User: The target is a phage tail assembly protein from Aquibium sp. ELW1220, possibly just one domain. Where does this antibody Fv sit on it?

Target: MARTVTINLREPIEHDGMVIAEVTVRSPKVRDLRAIDVEAGKDATEFDKGIVMASLLTGIPVEAVEEMGASDFAAVSEAVAGFMQAGAAPSSGAA

Starting Fv: VH: QVQLQQSGAELAKPGASVNLSCKASGYDIIFILLHWVKQRPGQGLEWIGYIFALFGFRSYNQQFKDKATLTADKSSSTAYMQLSRLTYEDSSVYYCARMPSYDIEDGDDSNVWGTGTTVTVSS VL: DVLMTQIPLSLPVSLGDQASISCRSSQNFPYSNGNINLEWYLQKPGQSPKLLIYKISNLFSGVPDRFSGSGSGTDFTLKISRVEAEDLGVYYCFQSFLFPRTFGSGTKLEIK

Co-folded model of the target and the binder:
């Protein structure tokens, strides 16, 4: 079963005449990581890639993600961090 | 099993900069939401900020926005905090930490603290 | 900023006493969904802080069941049912729901 987290936005956003008051973040898959490079472009910063990842995982267009309050975007980032920690074995980069 | 190894004590003069490191073992640092915390001698804990390198995201306490710079090096699995324009008030122990995350974390591995790096600013 | 005010600042006890430490936030957390990231840490002299309680009331692995956490809205409490010598030190609450993340002012649990 795919895991999700629903985040109630502290600052609801408007996009295409609709009010978005909550977002549901799904667990990332390998295809999402690949899609980030394609959608962000070769000159994208790490933050640009973060915006693209948030868009992919919430189903909200990049333009709407860019209108999120910083606190709400941080909550999305923390949800993704939780999925990565729970779902993946950590790299043993120090070994 | 999981450890955060912090760099050794720093002695610096006012106005200088120092670069503190925090190396993750058992994890790739880019998947860790890594917090930095200050504690002045005999005083409480102050949250400096965190870095989530996978998202390229950094969040700073406003008090530290012009003092601390958080970075990560993916190839060495090491995070860094640079402290700039040091004053005597920057003399503290600085911790890096993996702390529980918003809503996702179930886990026993959600609390890992480094042992701290002591920075002493002295003329 | 969210201010986390701890009461008392110092709590002198005898061993075996029940202890209660209060942490109050300056802002209500508007999403009462049971996932508020309110934590309690104990720092013993010369050591890094150690997690006791996460998400208000969940005991972290290896923490004795004499510790309990509770609260909602703006008011949170850590209780120790029977204080032991190993419980002495400084207790901090920590909120990670709002930015900046903030620690409480600290409560020193010490022997009378």
């Amino acid at each position: 079963m795919a895991r999700t987290v629903t985040i109630n936005l502290r600052e609801p956003i408007e996009h295409d005449g609709m009010v978005i008051a909550e977002v549901t973040v799904r667990s990332p898959k390998v295809r999402d990581l690949r899609a980030i490079d394609v959608e962000a472009g070769k000159d994208a910063t790490e933050f640009d890639k973060g915006i693209v990842m948030a868009s992919l995982l919430t189903g909200i267009p990049v333009e709407a993600v860019e209108e999120m309050g910083a606190s709400d975007f941080a909550a999305v980032s923390e949800a993704v961090a939780g999925f990565m920690q729970a779902g993946a074995a950590p790299s043993s980069g120090a070994a | 099993q999981v450890q955060l190894q912090q760099s050794g004590a720093e002695l610096a003069k006012p106005g200088a900069s120092v670069n503190l490191s925090c190396k993750a073992s058992g994890y790739d640092i880019i998947f860790i939401l890594l917090h930095w915390v200050k504690q002045r001698p005999g005083q409480g804990l102050e949250w400096i900020g965190y870095i989530f390198a996978l998202f390229g995201f950094r969040s700073y306490n406003q008090q530290f926005k012009d003092k601390a710079t958080l970075t990560a090096d993916k190839s060495s699995s090491t995070a860094y905090m640079q402290l700039s324009r040091l004053t005597y008030e920057d003399s503290s122990v600085y911790y890096c930490a993996r702390m529980p995350s918003y809503d996702i974390e179930d886990g026993d591995d959600s609390n890992v603290w480094g042992t701290g790096t002591t920075v002493t600013v002295s003329s | 900023d969210v201010l986390m005010t701890q009461i008392p600042l110092s709590l002198p006890v005898s061993l075996g006493d029940q202890a209660s430490i209060s942490c109050r936030s300056s802002q209500n957390f508007p999403y009462s969904n049971g996932n508020i990231n309110l934590e309690w840490y104990l720092q013993k002299p010369g050591q890094s802080p150690k997690l006791l309680i996460y998400k208000i009331s969940n005991l972290f692995s290896g923490v004795p069941d004499r510790f309990s956490g509770s609260g909602s809205g703006t008011d949170f409490t850590l209780k120790i049912s029977r204080v032991e010598a190993e419980d002495l030190g400084v207790y901090y609450c920590f909120q990670s729901f709002l930015f900046p993340r903030t620690f409480g002012s600290g409560t020193k649990l010490e022997i009378k």

Advisor: On a largely helical surface, with an adjoining strand and loops. All structures and outcomes here are computed, with no experiments behind them. Numbering runs sequentially along each chain; antibody residues are marked VH or VL, and unmarked residues are the target's.

User: How would VH Gly56 to Ser fare against the starting design?

Advisor: Likely worse. The CDR-H2 glycine only grazes Glu46, and the variant has no reliable pose, so contacts cannot explain the loss.

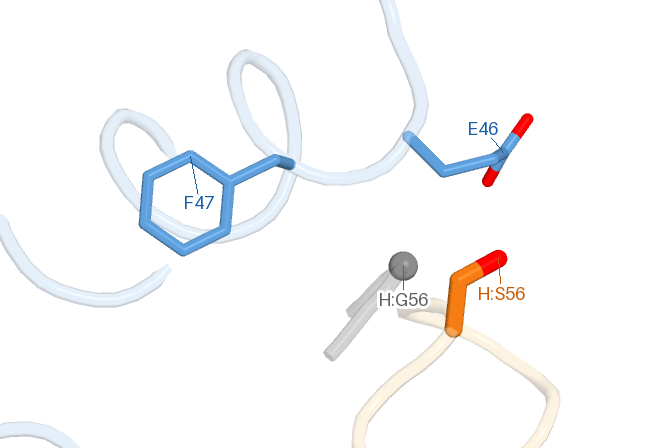
VH Gly56 to Ser near Glu46 and Phe47, with the old side chain gray, the new orange and target residues blue. These views use one predicted model apiece and draw its polar contacts as dashes; some don't hold up in repeat predictions, and the text doesn't count them.

User: Is VH Phe31 to Pro an upgrade?

Advisor: No, a predicted downgrade. The CDR-H1 ring rests on Met84; with proline, placement becomes uncertain. Lost hydrophobic contact or a constrained backbone could be responsible.

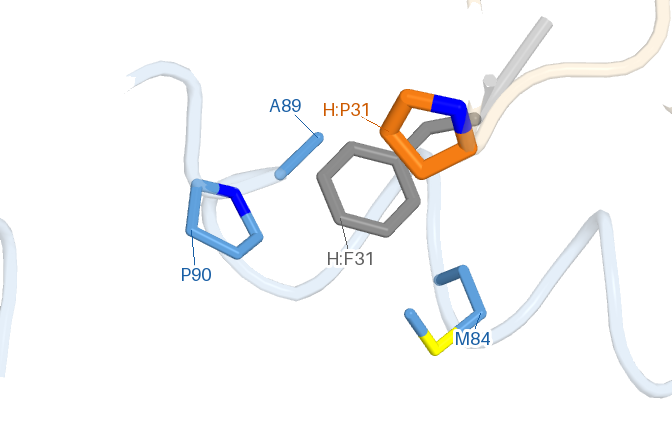
VH Phe31 to Pro near Met84, Ala89 and Pro90.

User: Tell me whether VH Tyr50 to Lys gains or loses affinity.

Advisor: It loses predicted affinity. The CDR-H2 tyrosine packs against Glu78 and hydrogen-bonds to it. Lysine could pair with that acid, but no dependable pose emerges, suggesting that charge cannot replace the ring.

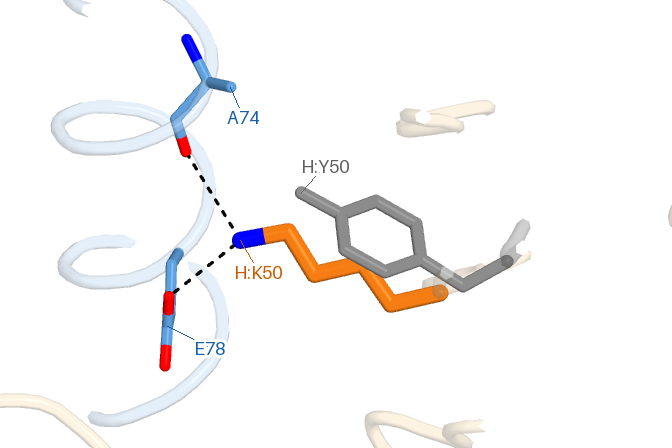
VH Tyr50 to Lys near Ala74 and Glu78.

User: What do VH Leu54 to Glu and VH Gly56 to Lys do together?

Advisor: Predicted binding weakens. Both original residues brush Glu46, and the leucine also brushes Met84. The variant lacks a convincing pose, and neither new charge can be blamed separately.

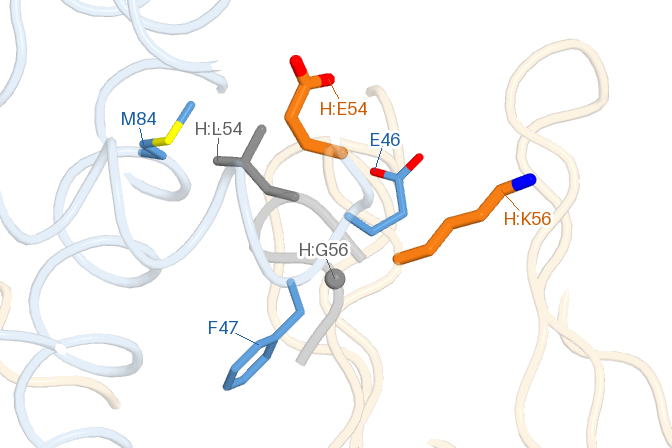
VH Leu54 to Glu and VH Gly56 to Lys near Glu46, Phe47 and Met84.

User: How would VL Asn33 to His with VL Leu98 to Glu fare?

Advisor: Likely far better, making this the running best. In CDR-L1, asparagine has no steady contact, whereas histidine packs against Arg10. In CDR-L3, leucine merely skims Arg10, whereas glutamate forms a salt bridge with it. VH Tyr27 also gains a hydrogen bond to the Met84 backbone. Engaging the arginine plausibly helps, though the mutations share the credit.

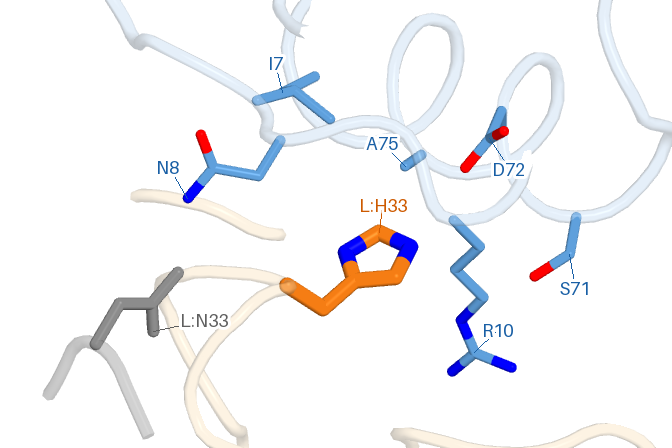
VL Asn33 to His near Ile7, Arg10 and Asp72, with the old binder laid onto the new pose.

User: Is VH Tyr27 to Phe an upgrade on that?

Advisor: No, a large predicted downgrade. This CDR-H1 tyrosine bonds to the Met84 backbone and lies against Ala89 and Pro90. Phenylalanine keeps no steady contact, suggesting that the hydroxyl anchors the ring in this pose.

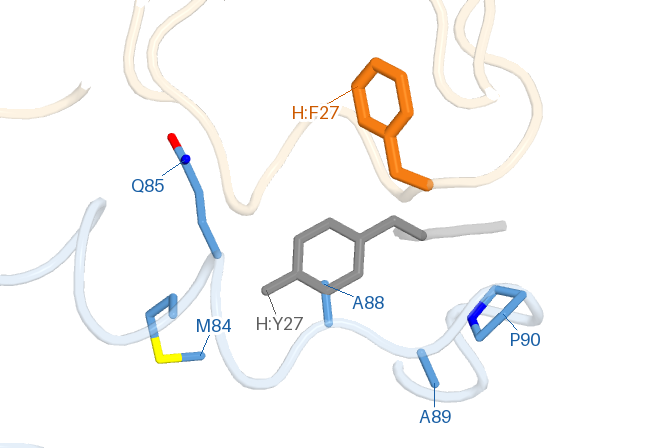
VH Tyr27 to Phe near Met84, Ala89 and Pro90.

User: Does VH Gly56 to Ser with VL Arg101 to Lys gain or lose affinity?

Advisor: It loses much of its predicted affinity. Serine hydrogen-bonds to Glu46, which glycine only grazes, and lysine preserves arginine's salt bridge from CDR-L3 to Glu78. However, VH Tyr27 loses its backbone bond, and VH Phe52 leaves Ser77 and Val80. A local gain may cost more elsewhere.

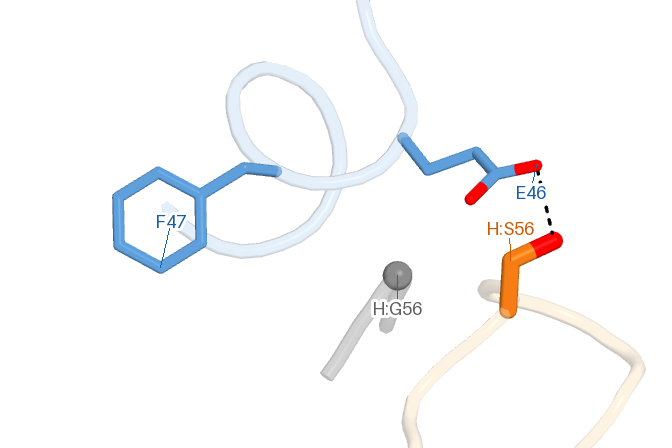
VH Gly56 to Ser near Glu46 and Phe47.

User: What follows from VH Leu33 to Tyr with VL Arg101 to Thr?

Advisor: Modelled binding becomes much weaker. The CDR-H1 leucine sits against Glu78 and Ala81, and the arginine pairs with Glu78. No trustworthy pose remains; crowding by tyrosine, the missing charge, or both may be responsible.

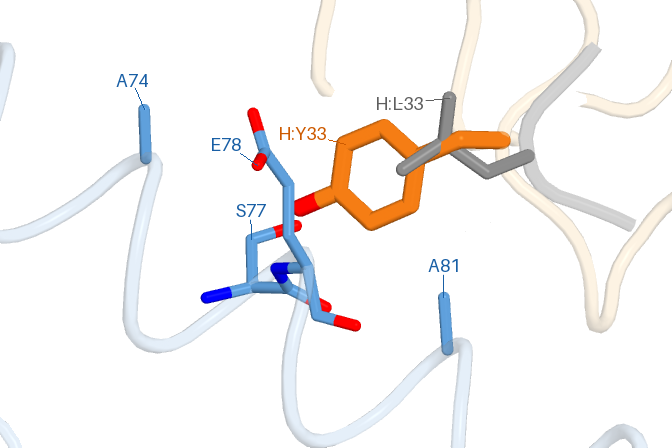
VH Leu33 to Tyr near Glu78 and Ala81, with the variant laid onto the earlier pose.

User: How would VH Tyr27 to Val with VH Phe55 to Gln compare with the running best?

Advisor: Likely worse. Valine loses the tyrosine's contacts. In CDR-H2, glutamine hydrogen-bonds to Ser77 and the Gly50 backbone but gives up phenylalanine's packing against Ala54, Phe73 and Val80. The polar bonds apparently cannot cover the combined losses.

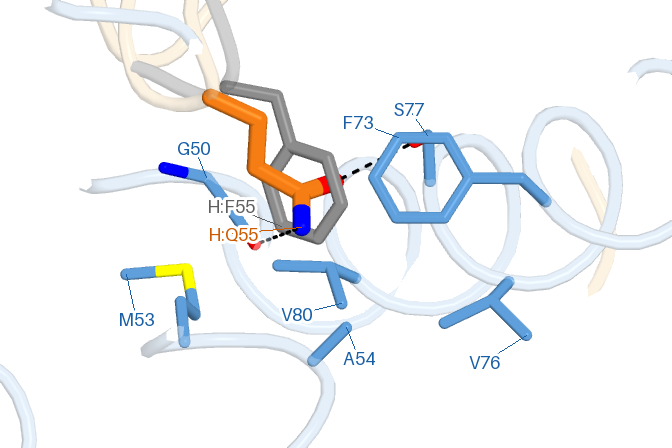
VH Phe55 to Gln near Gly50, Met53, Phe73 and Ser77.

User: Is VH Phe57 to Trp an upgrade?

Advisor: Yes, a predicted upgrade, and it carries forward. Phenylalanine in CDR-H2 touches Phe73 and Ala74; tryptophan spans Phe47, Gly50, Phe73, Ser77, Val80 and Ala81. The pose shifts, and VH Tyr27 and VH Tyr50 lose their hydrogen bonds. Broader coverage of this mostly nonpolar patch probably outweighs that.

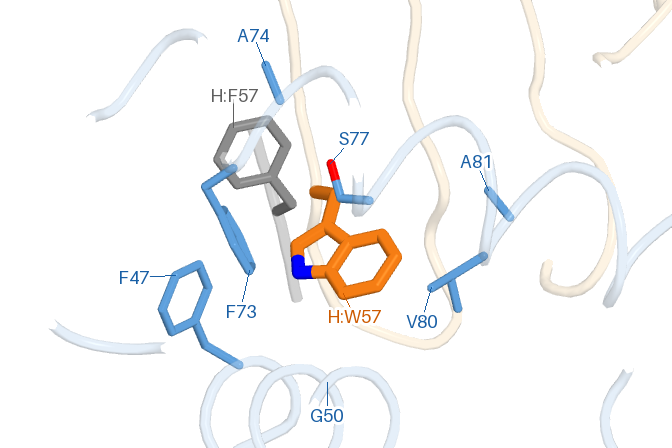
VH Phe57 to Trp near Phe47, Gly50, Phe73 and Val80.

User: Does VH Phe52 to Met gain or lose affinity?

Advisor: It loses heavily in the prediction. The CDR-H2 ring lies against Ala81 and Met84, while methionine finds no lasting contact. VH Phe55 and VH Trp57 also lose some packing, so the rigid ring may support its neighbours.

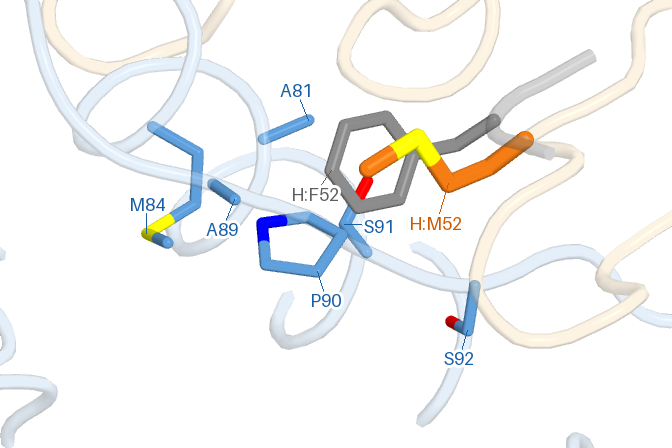
VH Phe52 to Met near Ala81 and Met84.

User: What consequence does VH Glu105 to Asp have?

Advisor: Predicted binding strengthens, giving a new running best. The CDR-H3 glutamate forms a salt bridge with Arg3; aspartate instead hydrogen-bonds to Gln85 and packs against it and Ala86. VH Met99 gains a backbone bond to Gln85, and VH Ile104 reaches Val5 and Gly82. The shorter acid seems to let the loop settle closer.

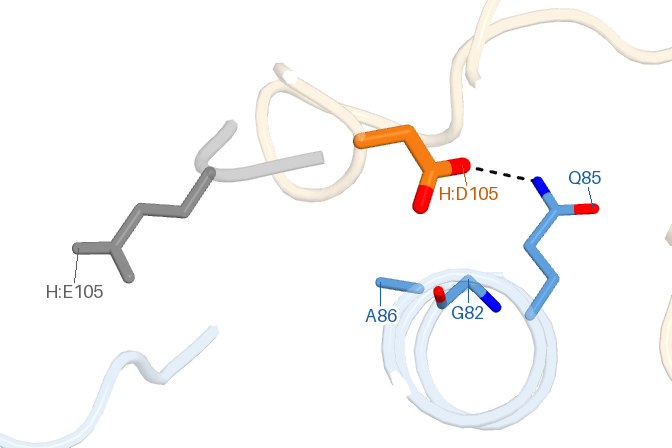
VH Glu105 to Asp near Gln85 and Ala86, with the old binder laid onto the new pose.

User: How would VH Phe31 to Glu with VH Phe55 to Leu fare?

Advisor: Likely far worse. Glutamate barely reaches Ala88, where the ring packs. Leucine keeps Met53 but loses Ile36, Lys49 and Gly50, and VH Trp57 leaves Phe47 and Phe73. Lost aromatic packing is a plausible cause, though either mutation could dominate.

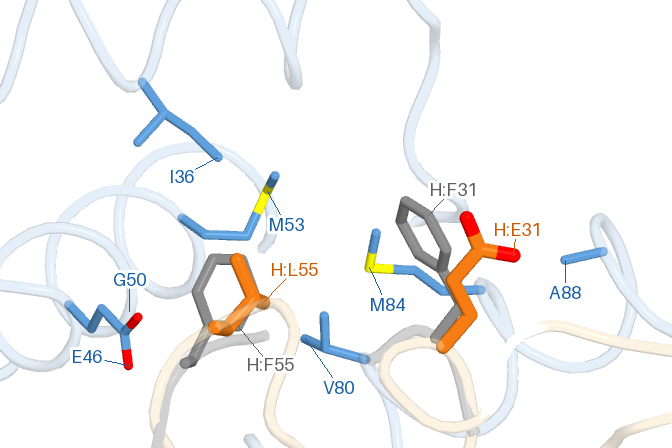
VH Phe55 to Leu and VH Phe31 to Glu near Ile36, Met53 and Ala88.

User: Is VH Ile104 to Val an upgrade?

Advisor: More of a sidegrade in the prediction, so isoleucine stays. Both touch Val5, Gly82 and Phe83 from CDR-H3, with valine trading Ala79 for Arg3. Either branched side chain seems adequate.

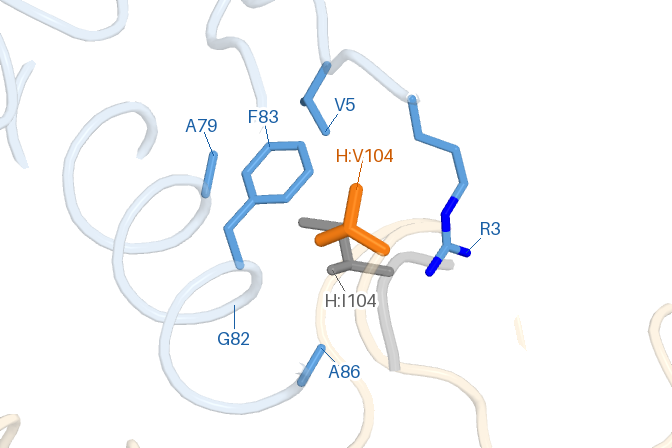
VH Ile104 to Val near Arg3, Val5, Gly82 and Phe83.

User: Does VH Tyr27 to Ser gain or lose affinity?

Advisor: Neither; predicted affinity is about unchanged, and tyrosine stays. It now only skims Ala89, Pro90 and Ser91, and serine skims Ala88. With its backbone bond gone since the pose shifted, tyrosine apparently has little to lose.

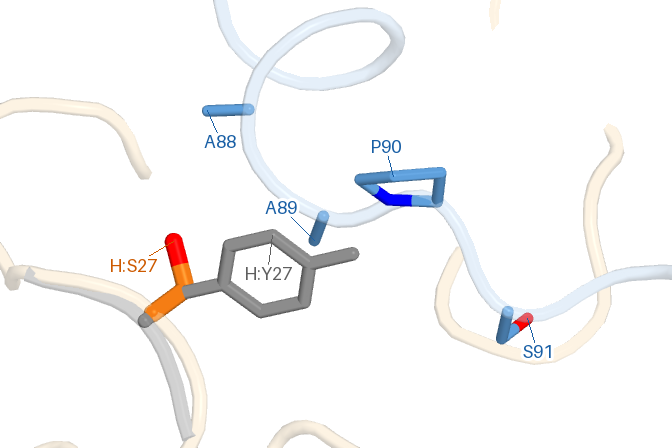
VH Tyr27 to Ser near Ala88, Ala89, Pro90 and Ser91.

User: What does VH Ser101 to Phe do to binding?

Advisor: It strengthens predicted binding and is kept. The CDR-H3 serine hardly reaches Glu78 and Gly82; phenylalanine packs against Val5, Ala79 and Gly82. Its neighbours give up some contacts, but the ring probably fills the space between strand and helix better.

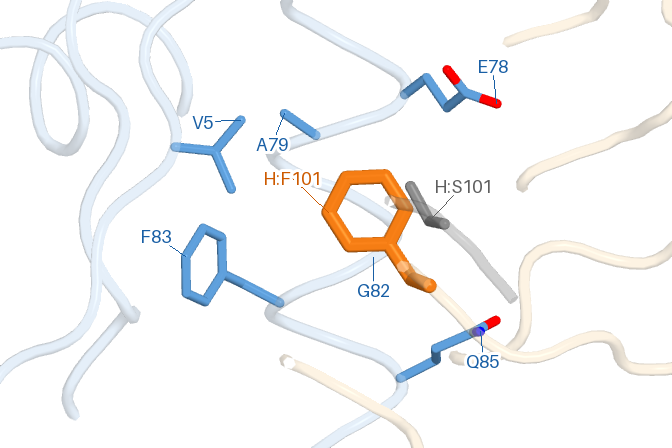
VH Ser101 to Phe near Val5, Ala79 and Gly82.

User: Which design is best overall?

Advisor: The one combining VL Asn33 to His, VL Leu98 to Glu, VH Phe57 to Trp, VH Glu105 to Asp and VH Ser101 to Phe. It is predicted to bind far better than the start, with a confidently modelled interface.

Final Fv: VH: QVQLQQSGAELAKPGASVNLSCKASGYDIIFILLHWVKQRPGQGLEWIGYIFALFGWRSYNQQFKDKATLTADKSSSTAYMQLSRLTYEDSSVYYCARMPFYDIDDGDDSNVWGTGTTVTVSS VL: DVLMTQIPLSLPVSLGDQASISCRSSQNFPYSHGNINLEWYLQKPGQSPKLLIYKISNLFSGVPDRFSGSGSGTDFTLKISRVEAEDLGVYYCFQSFEFPRTFGSGTKLEIK

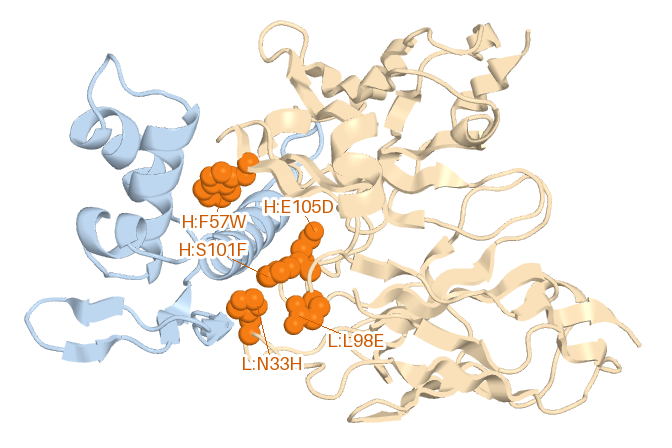
The final complex, with the target pale blue, the binder pale orange and side chains that differ from the start as orange spheres.

User: What does this target want from a binder?

Advisor: The predictions favor aromatic rings on its nonpolar surfaces: VH Trp57 against Phe47, Phe73 and Val80, VH Phe52 against Ala81 and Met84, VH Phe55 against Ile36 and Met53, and VH Phe101 between Val5 and Ala79.

Around these, they favor matched polar partners: a short acid at VH 105 for Gln85, VL His33 with VL Glu98 at Arg10, and VL Arg101 with VH Tyr50 at Glu78. VH 104 accepts isoleucine or valine, while VH Tyr27 appears to matter only in poses where it bonds to the backbone.

Avoid replacing the rings at VH 31, 50, 52 and 55 with nonaromatic residues, or adding a side chain at VH Gly56, although some of that evidence comes from paired mutations. A new hydrogen bond does not guarantee better predicted binding when packing is lost elsewhere.